The target is a YdhG-like domain-containing protein.

Target sequence: MTKAITTVDQYIAAAPAERQATLKKVRQTIKAVLPEAVEKISYQMPTYHQGETIVHFACAKQHLGFYPTPSAITAFQEDLQPYKTSKGAVQFPFAQPIPYELIAVMTAWRLAEVKNKHA

Starting nanobody, numbered sequentially along the chain: EVQLVESGGGVVQPGGSLRLSCAASGFDGGKEIMYWYRQAAGIERELIASIADKGRIRYVDSVKGRFTISRDNSENTMYLQMNSLRAEDTGLYYCAAFRMTDDEDKFYQYWGQGTLVTVSS

Predicted starting complex, target first:
Amino acid sequence: MTKAITTVDQYIAAAPAERQATLKKVRQTIKAVLPEAVEKISYQMPTYHQGETIVHFACAKQHLGFYPTPSAITAFQEDLQPYKTSKGAVQFPFAQPIPYELIAVMTAWRLAEVKNKHA
Amino acid sequence: EVQLVESGGGVVQPGGSLRLSCAASGFDGGKEIMYWYRQAAGIERELIASIADKGRIRYVDSVKGRFTISRDNSENTMYLQMNSLRAEDTGLYYCAAFRMTDDEDKFYQYWGQGTLVTVSS
């Protein structure tokens, strides 16, 4: 755990320069989808919380890691077929266009799921 | 039935202004997060602005300071005031809402048909 990174601003600033524009766009996309969410660092990753954790993202060496929870990975498995997935994560290679609309829709799905659970 | 209908698109010179409307029916738009997206030719749709059910507004950087989102709950209508328009703002503008219903736990994406904005010199 790096003690120097406690904000998403710091996280992005510490990332390789060539990734920073992409990370800023991912951040702005998620923030616009979740206007009421709290942005923080958890598990050394940008994290978005509203009622519970909605999503995380991370900058890996060759890909953007997106962590929308296992239920979202299952719900979107057809759309995610081109990508490497695991139980609660998907990898979006930086060598390919980042799918900002898919990220937005999956994030909105997660918020809707959380709101329905707490209704 | 849930419908979203955009209007207000048109042709405008750079530096000009347009006001888009998104009329919602079949649900109370004031109880949902409502979104504006745009799509330039050959590119994936881009989220540009949102207004929360509790009123918090977010913009992406490319439109911040130039576009203003608002909502009139008595008319069930969301607006996008677009000022200082640039050629790169040209595209099809959609409003959207996303809901999960109690009855089947189904996720619904509601999109309007889009309204075309052309910024040309």

All structures and binding outcomes here are predictions from computer models, not measurements.

## Round 1: Q109F

Binder Q109, in CDR3, rests against target V105. Replacing it with phenylalanine gives a poorer predicted binder, and the starting design remains the running best. The variant has no reliable modelled pose. A hydrophobic ring seems a natural partner for valine, but it may be too bulky here.

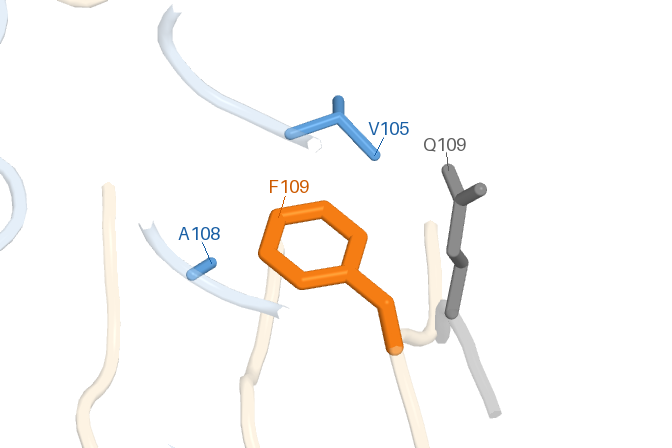
Q109F overlaid on the earlier pose near target V105 and A108, with the old side chain gray, the new one orange and target residues blue. Dashes in these pictures mark polar contacts in a single prediction; the discussion ignores those that don't recur across predictions.

## Round 2: R58Y and F107Y

Binder R58, in CDR2, lies against target K31, A32 and P35 and hydrogen-bonds to the P35 backbone. Binder F107, in CDR3, covers target A108, W109 and A112. With tyrosine at both positions, the design scores far below the running best. No dependable pose emerges, and this round alone cannot divide the blame.

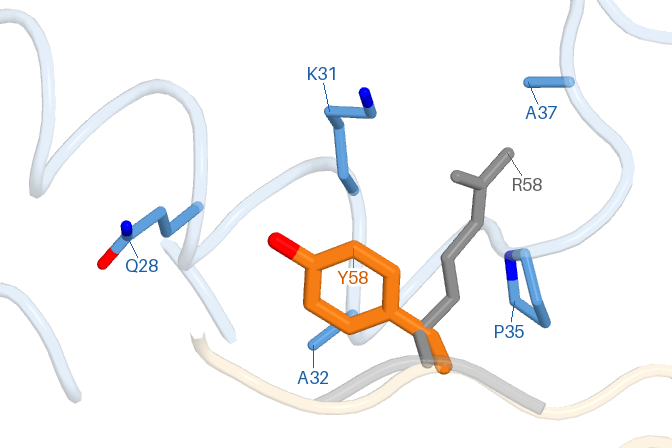
R58Y beside target Q28, K31, A32 and P35.

## Round 3: R58Y

R58Y now comes alone, removing a positive charge that sits close to target K31. The design scores about level with the running best and is not kept.

Tyrosine still meets target K31, A32 and P35 but lacks the backbone hydrogen bond. Elsewhere, binder E44 gains a hydrogen bond to the target E101 backbone, and binder A52 loses touch with target P35. These changes and the relief of charge repulsion may roughly cancel, which points to F107Y as the likely problem in round 2.

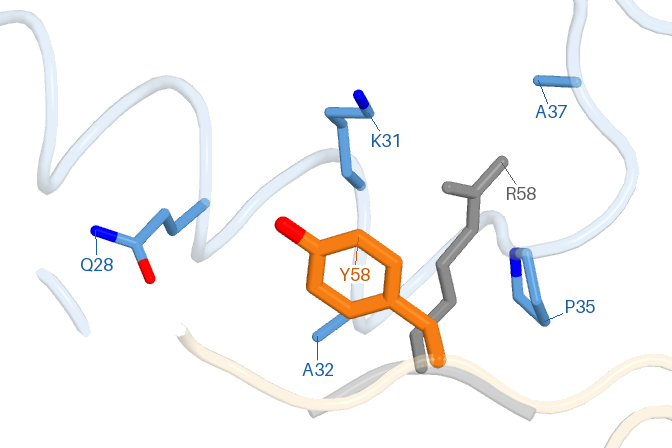
R58Y with target Q28, K31, A32 and P35 around it.

## Round 4: G55T

Binder G55, in CDR2, only grazes target E36. The edit to threonine is computed to be unfavorable and is dropped. With the pose uncertain, contacts offer no explanation, though the loop may need a backbone shape that glycine adopts more easily.

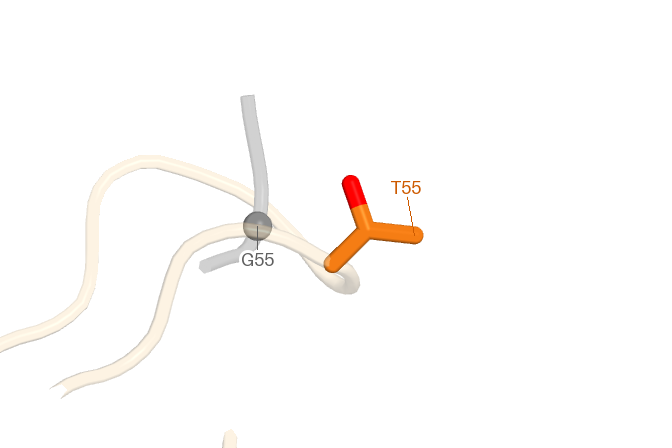
G55T, with no target residue near enough to be drawn.

## Round 5: S50Y

Binder S50, in CDR2, hydrogen-bonds to the backbone of target A32. Tyrosine in its place is expected to hurt binding greatly, and the variant cannot be placed with confidence. Both residues carry a hydroxyl, but tyrosine holds it much farther out, so it probably breaks the bond and crowds the target helix.

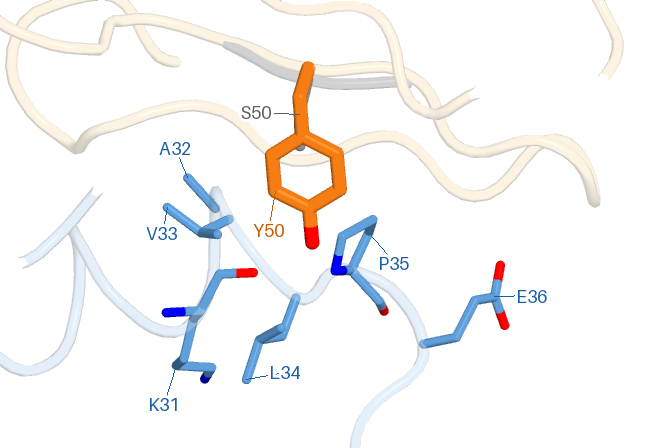
S50Y overlaid on the earlier pose, beside target residues K31 through E36.

## Round 6: R58K

This edit keeps the positive charge of binder R58, which neighbors target K31 and bonds to the target P35 backbone. The result is a far poorer predicted binder with no settled pose. Lysine may retain the repulsion from K31 while lacking the flat packing surface that arginine and tyrosine share.

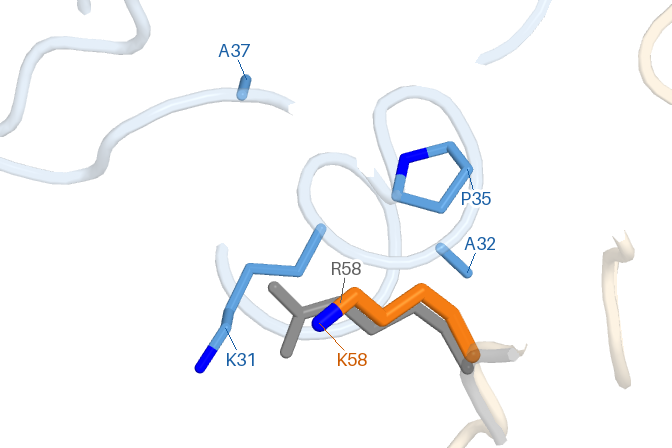
R58K overlaid on the earlier pose, near target K31, A32 and P35.

## Round 7: F107Q

Glutamine replaces the binder ring that lies over target A108, W109 and A112. The design scores far below the running best, and its placement is uncertain. Two alanines and a tryptophan form a nonpolar patch, which a flexible, polar amide probably covers poorly.

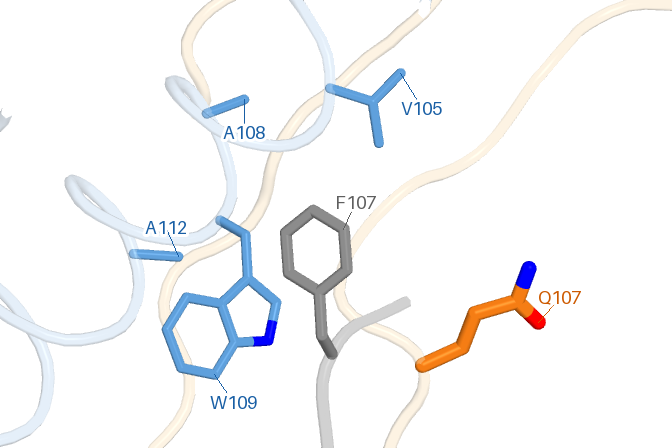
F107Q overlaid on the earlier pose, facing target V105, A108, W109 and A112.

## Round 8: I33E and G55K

Binder I33, in CDR1, touches target P35, while binder G55 sits at the fringe of target E36. Giving both a charge is computed to be strongly unfavorable, and no trustworthy pose results. Glutamate may suit the nonpolar proline poorly, or the loop may again miss its glycine. The two effects cannot be separated.

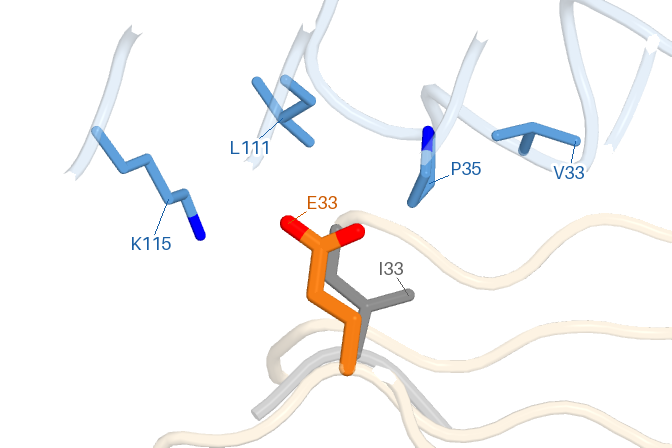
I33E overlaid on the earlier pose, near target V33, P35, L111 and K115.

## Round 9: R56L and F107I

Binder R56, in CDR2, lies along target P35 and E36, with hydrogen bonds to both and a salt bridge to E36. It becomes leucine, while binder F107, on the patch around target W109, becomes isoleucine. The pair is expected to hurt considerably, so the starting design is still the running best. The pose is unresolved. Lost polar bonds, the missing ring or both could be responsible.

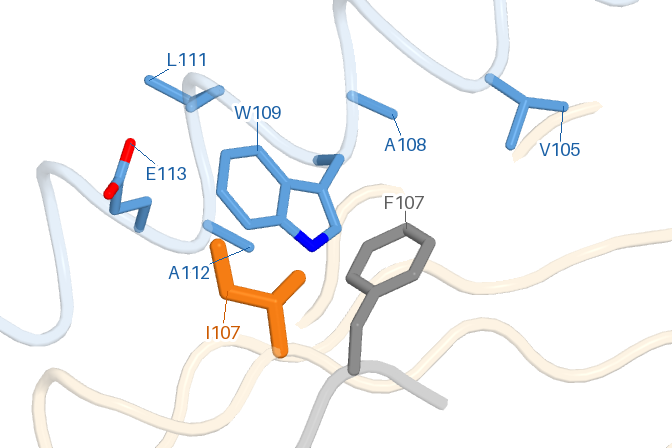
F107I overlaid on the earlier pose, by target V105, A108, W109 and A112.

## Round 10: R56K

Lysine replaces binder R56, preserving the positive charge beside target P35 and E36. This variant is a better predicted binder and becomes the running best.

K56 touches target P35, but arginine's hydrogen bonds and salt bridge are gone, so the contacts do not explain the gain. The same exchange is strongly unfavorable at binder position 58, a reminder that a conservative edit depends on its surroundings.

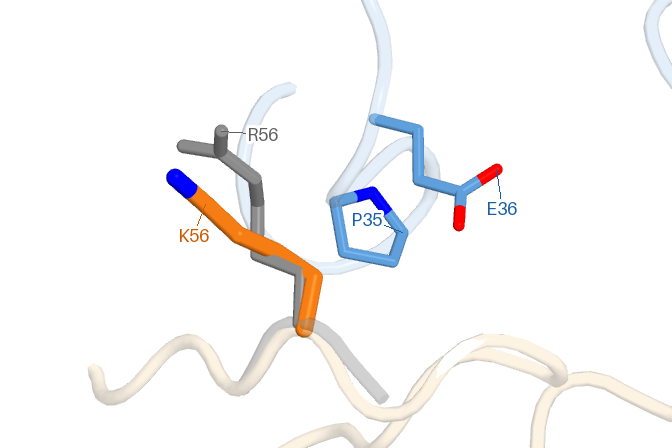
R56K next to target P35 and E36.

## Round 11: K54T and R58Y

Binder K54, in CDR2, only brushes target E36, and binder R58 still sits near the like charge of target K31. With threonine and tyrosine respectively, the design scores above the running best, and both edits are carried forward with R56K.

T54 rests against target E36 and hydrogen-bonds to it. Y58 spreads across target Q28, K31, A32 and P35, while binder A52 loses its contact with P35. Since R58Y is neutral in round 3, it is tempting to credit K54T. However, the background now includes K56, and neither edit is tested alone in it.

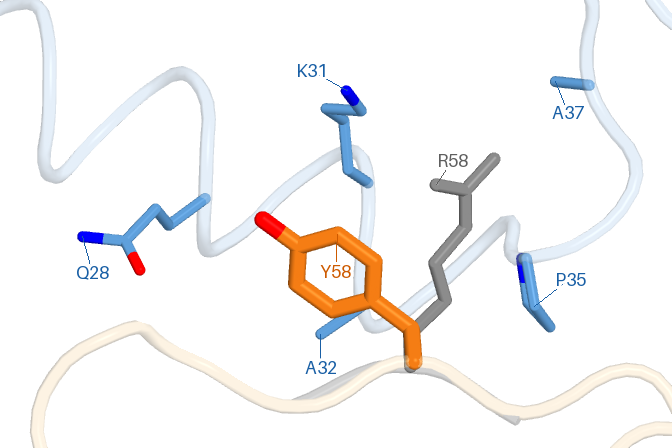
R58Y alongside target Q28, K31, A32 and P35.

## Round 12: Q109F

Phenylalanine again replaces binder Q109 against target V105, this time with the revised CDR2. The edit is computed to be strongly unfavorable and is discarded, with no reliable pose to inspect. Losses in two backgrounds suggest that the difficulty is local to this position.

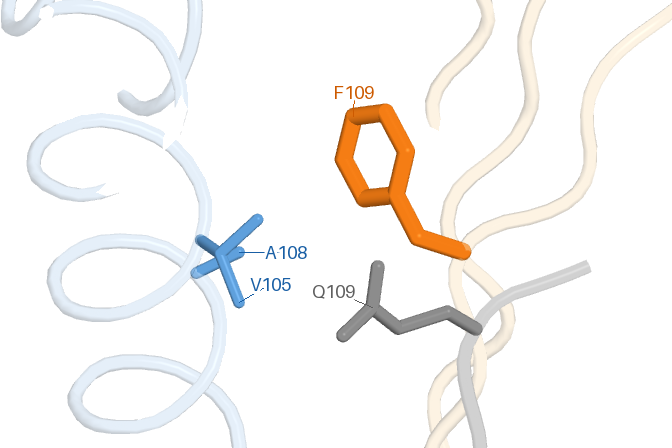
Q109F near target V105 and A108.

## Round 13: Y58F and F98V

Binder Y58, which meets target Q28, K31, A32 and P35, loses its hydroxyl. Binder F98, a CDR3 residue against target A108, shrinks to valine. The variant is a far poorer predicted binder than the running best and has no clear pose. Valine may leave a gap over A108, although a role for the hydroxyl cannot be excluded.

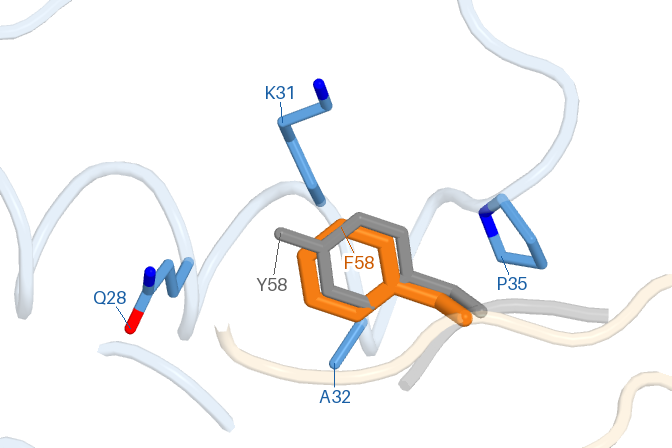
Y58F beside target Q28, K31, A32 and P35.

## Round 14: S50G and D105R

Binder S50 bonds to the target A32 backbone, whereas binder D105, in CDR3, has no steady target partner in the running best. Changing them to glycine and arginine is expected to hurt greatly, and the complex is poorly defined. Glycine cannot supply serine's hydroxyl, and the charge reversal might disturb CDR3. Either could account for the loss.

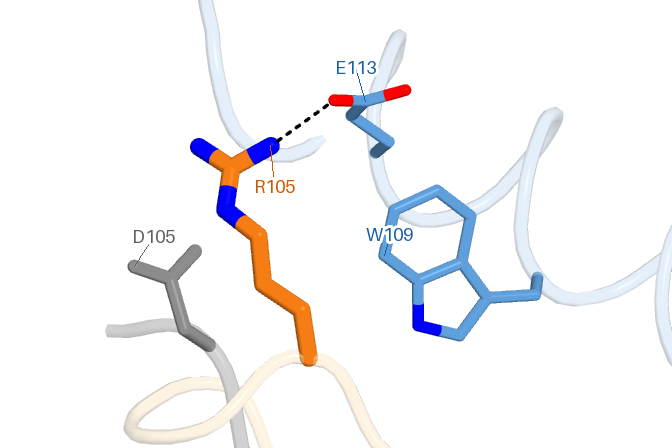
D105R near target W109 and E113.

## Round 15: F107M

Methionine replaces binder F107, keeping a nonpolar side chain over target A108, W109 and A112. The design scores far below the running best and lacks a dependable pose. Together with the glutamine result and the paired tyrosine and isoleucine edits, this suggests that the site needs the shape of a plain aromatic ring as well as hydrophobicity.

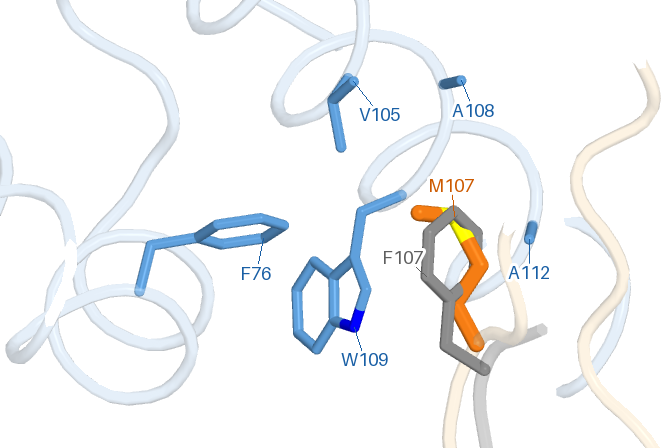
F107M among target F76, V105, A108, W109 and A112.

## Round 16: A52T

Binder A52, in CDR2, touches target E36 but no longer reaches P35. The edit to threonine is computed to be favorable and joins the running best.

T52 contacts both P35 and E36, so its slightly larger side chain plausibly fills spare room. Binder D53 also no longer sits near the like charge of target E36, which may help. Meanwhile, binder I33 loses contact with target P35, and binder T54 keeps only its hydrogen bond to target E36.

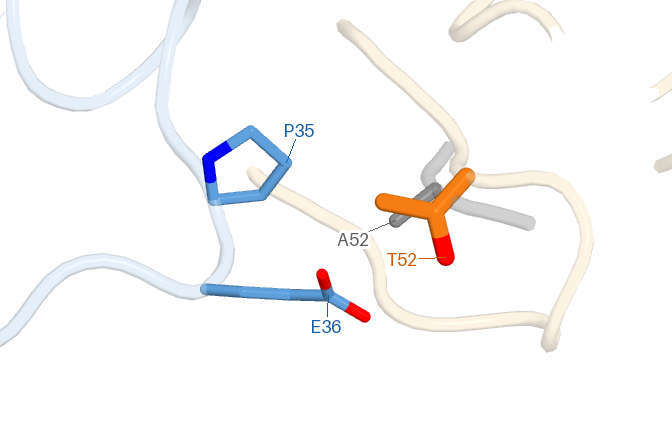
A52T against target P35 and E36.

## What the predictions favor

The best design overall carries A52T, K54T, R56K and R58Y, all in CDR2. It is a far better predicted binder than the start, and its interface is modelled with confidence.

Final sequence: EVQLVESGGGVVQPGGSLRLSCAASGFDGGKEIMYWYRQAAGIERELIASITDTGKIYYVDSVKGRFTISRDNSENTMYLQMNSLRAEDTGLYYCAAFRMTDDEDKFYQYWGQGTLVTVSS

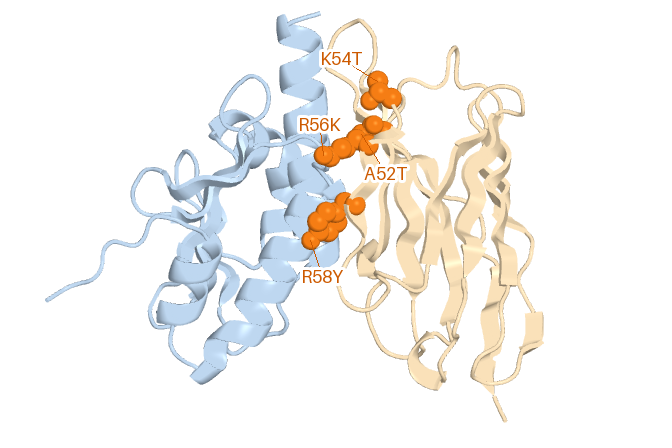
The whole final complex, with the target pale blue, the binder pale orange and the side chains changed from the start as orange spheres.

Around the target's P35 and E36 loop, the predictions favor modest adjustments of fit. These are threonines at binder positions 52 and 54, lysine at 56 and, in that company, tyrosine at 58 reaching to target K31 and A32. A salt bridge from position 56 appears dispensable. Nearby, binder S50 and Y35 hydrogen-bond to the backbone of target A32 and V33, and glycine is best retained at binder position 55.

Along the target helix from V105 to N116, the favored design keeps the nonpolar binder residues F98, M100 and F107, with Q109 beside them. The evidence is strongest for phenylalanine at 107. The framework also contributes, including binder L47 against target A32 and V33 and a salt bridge from binder R45 to target E101, though no edit tests these.

In the binder, the predictions argue against bulky rings at 50 and 109, lysine at 58, and polar or flexible substitutes for the ring at 107.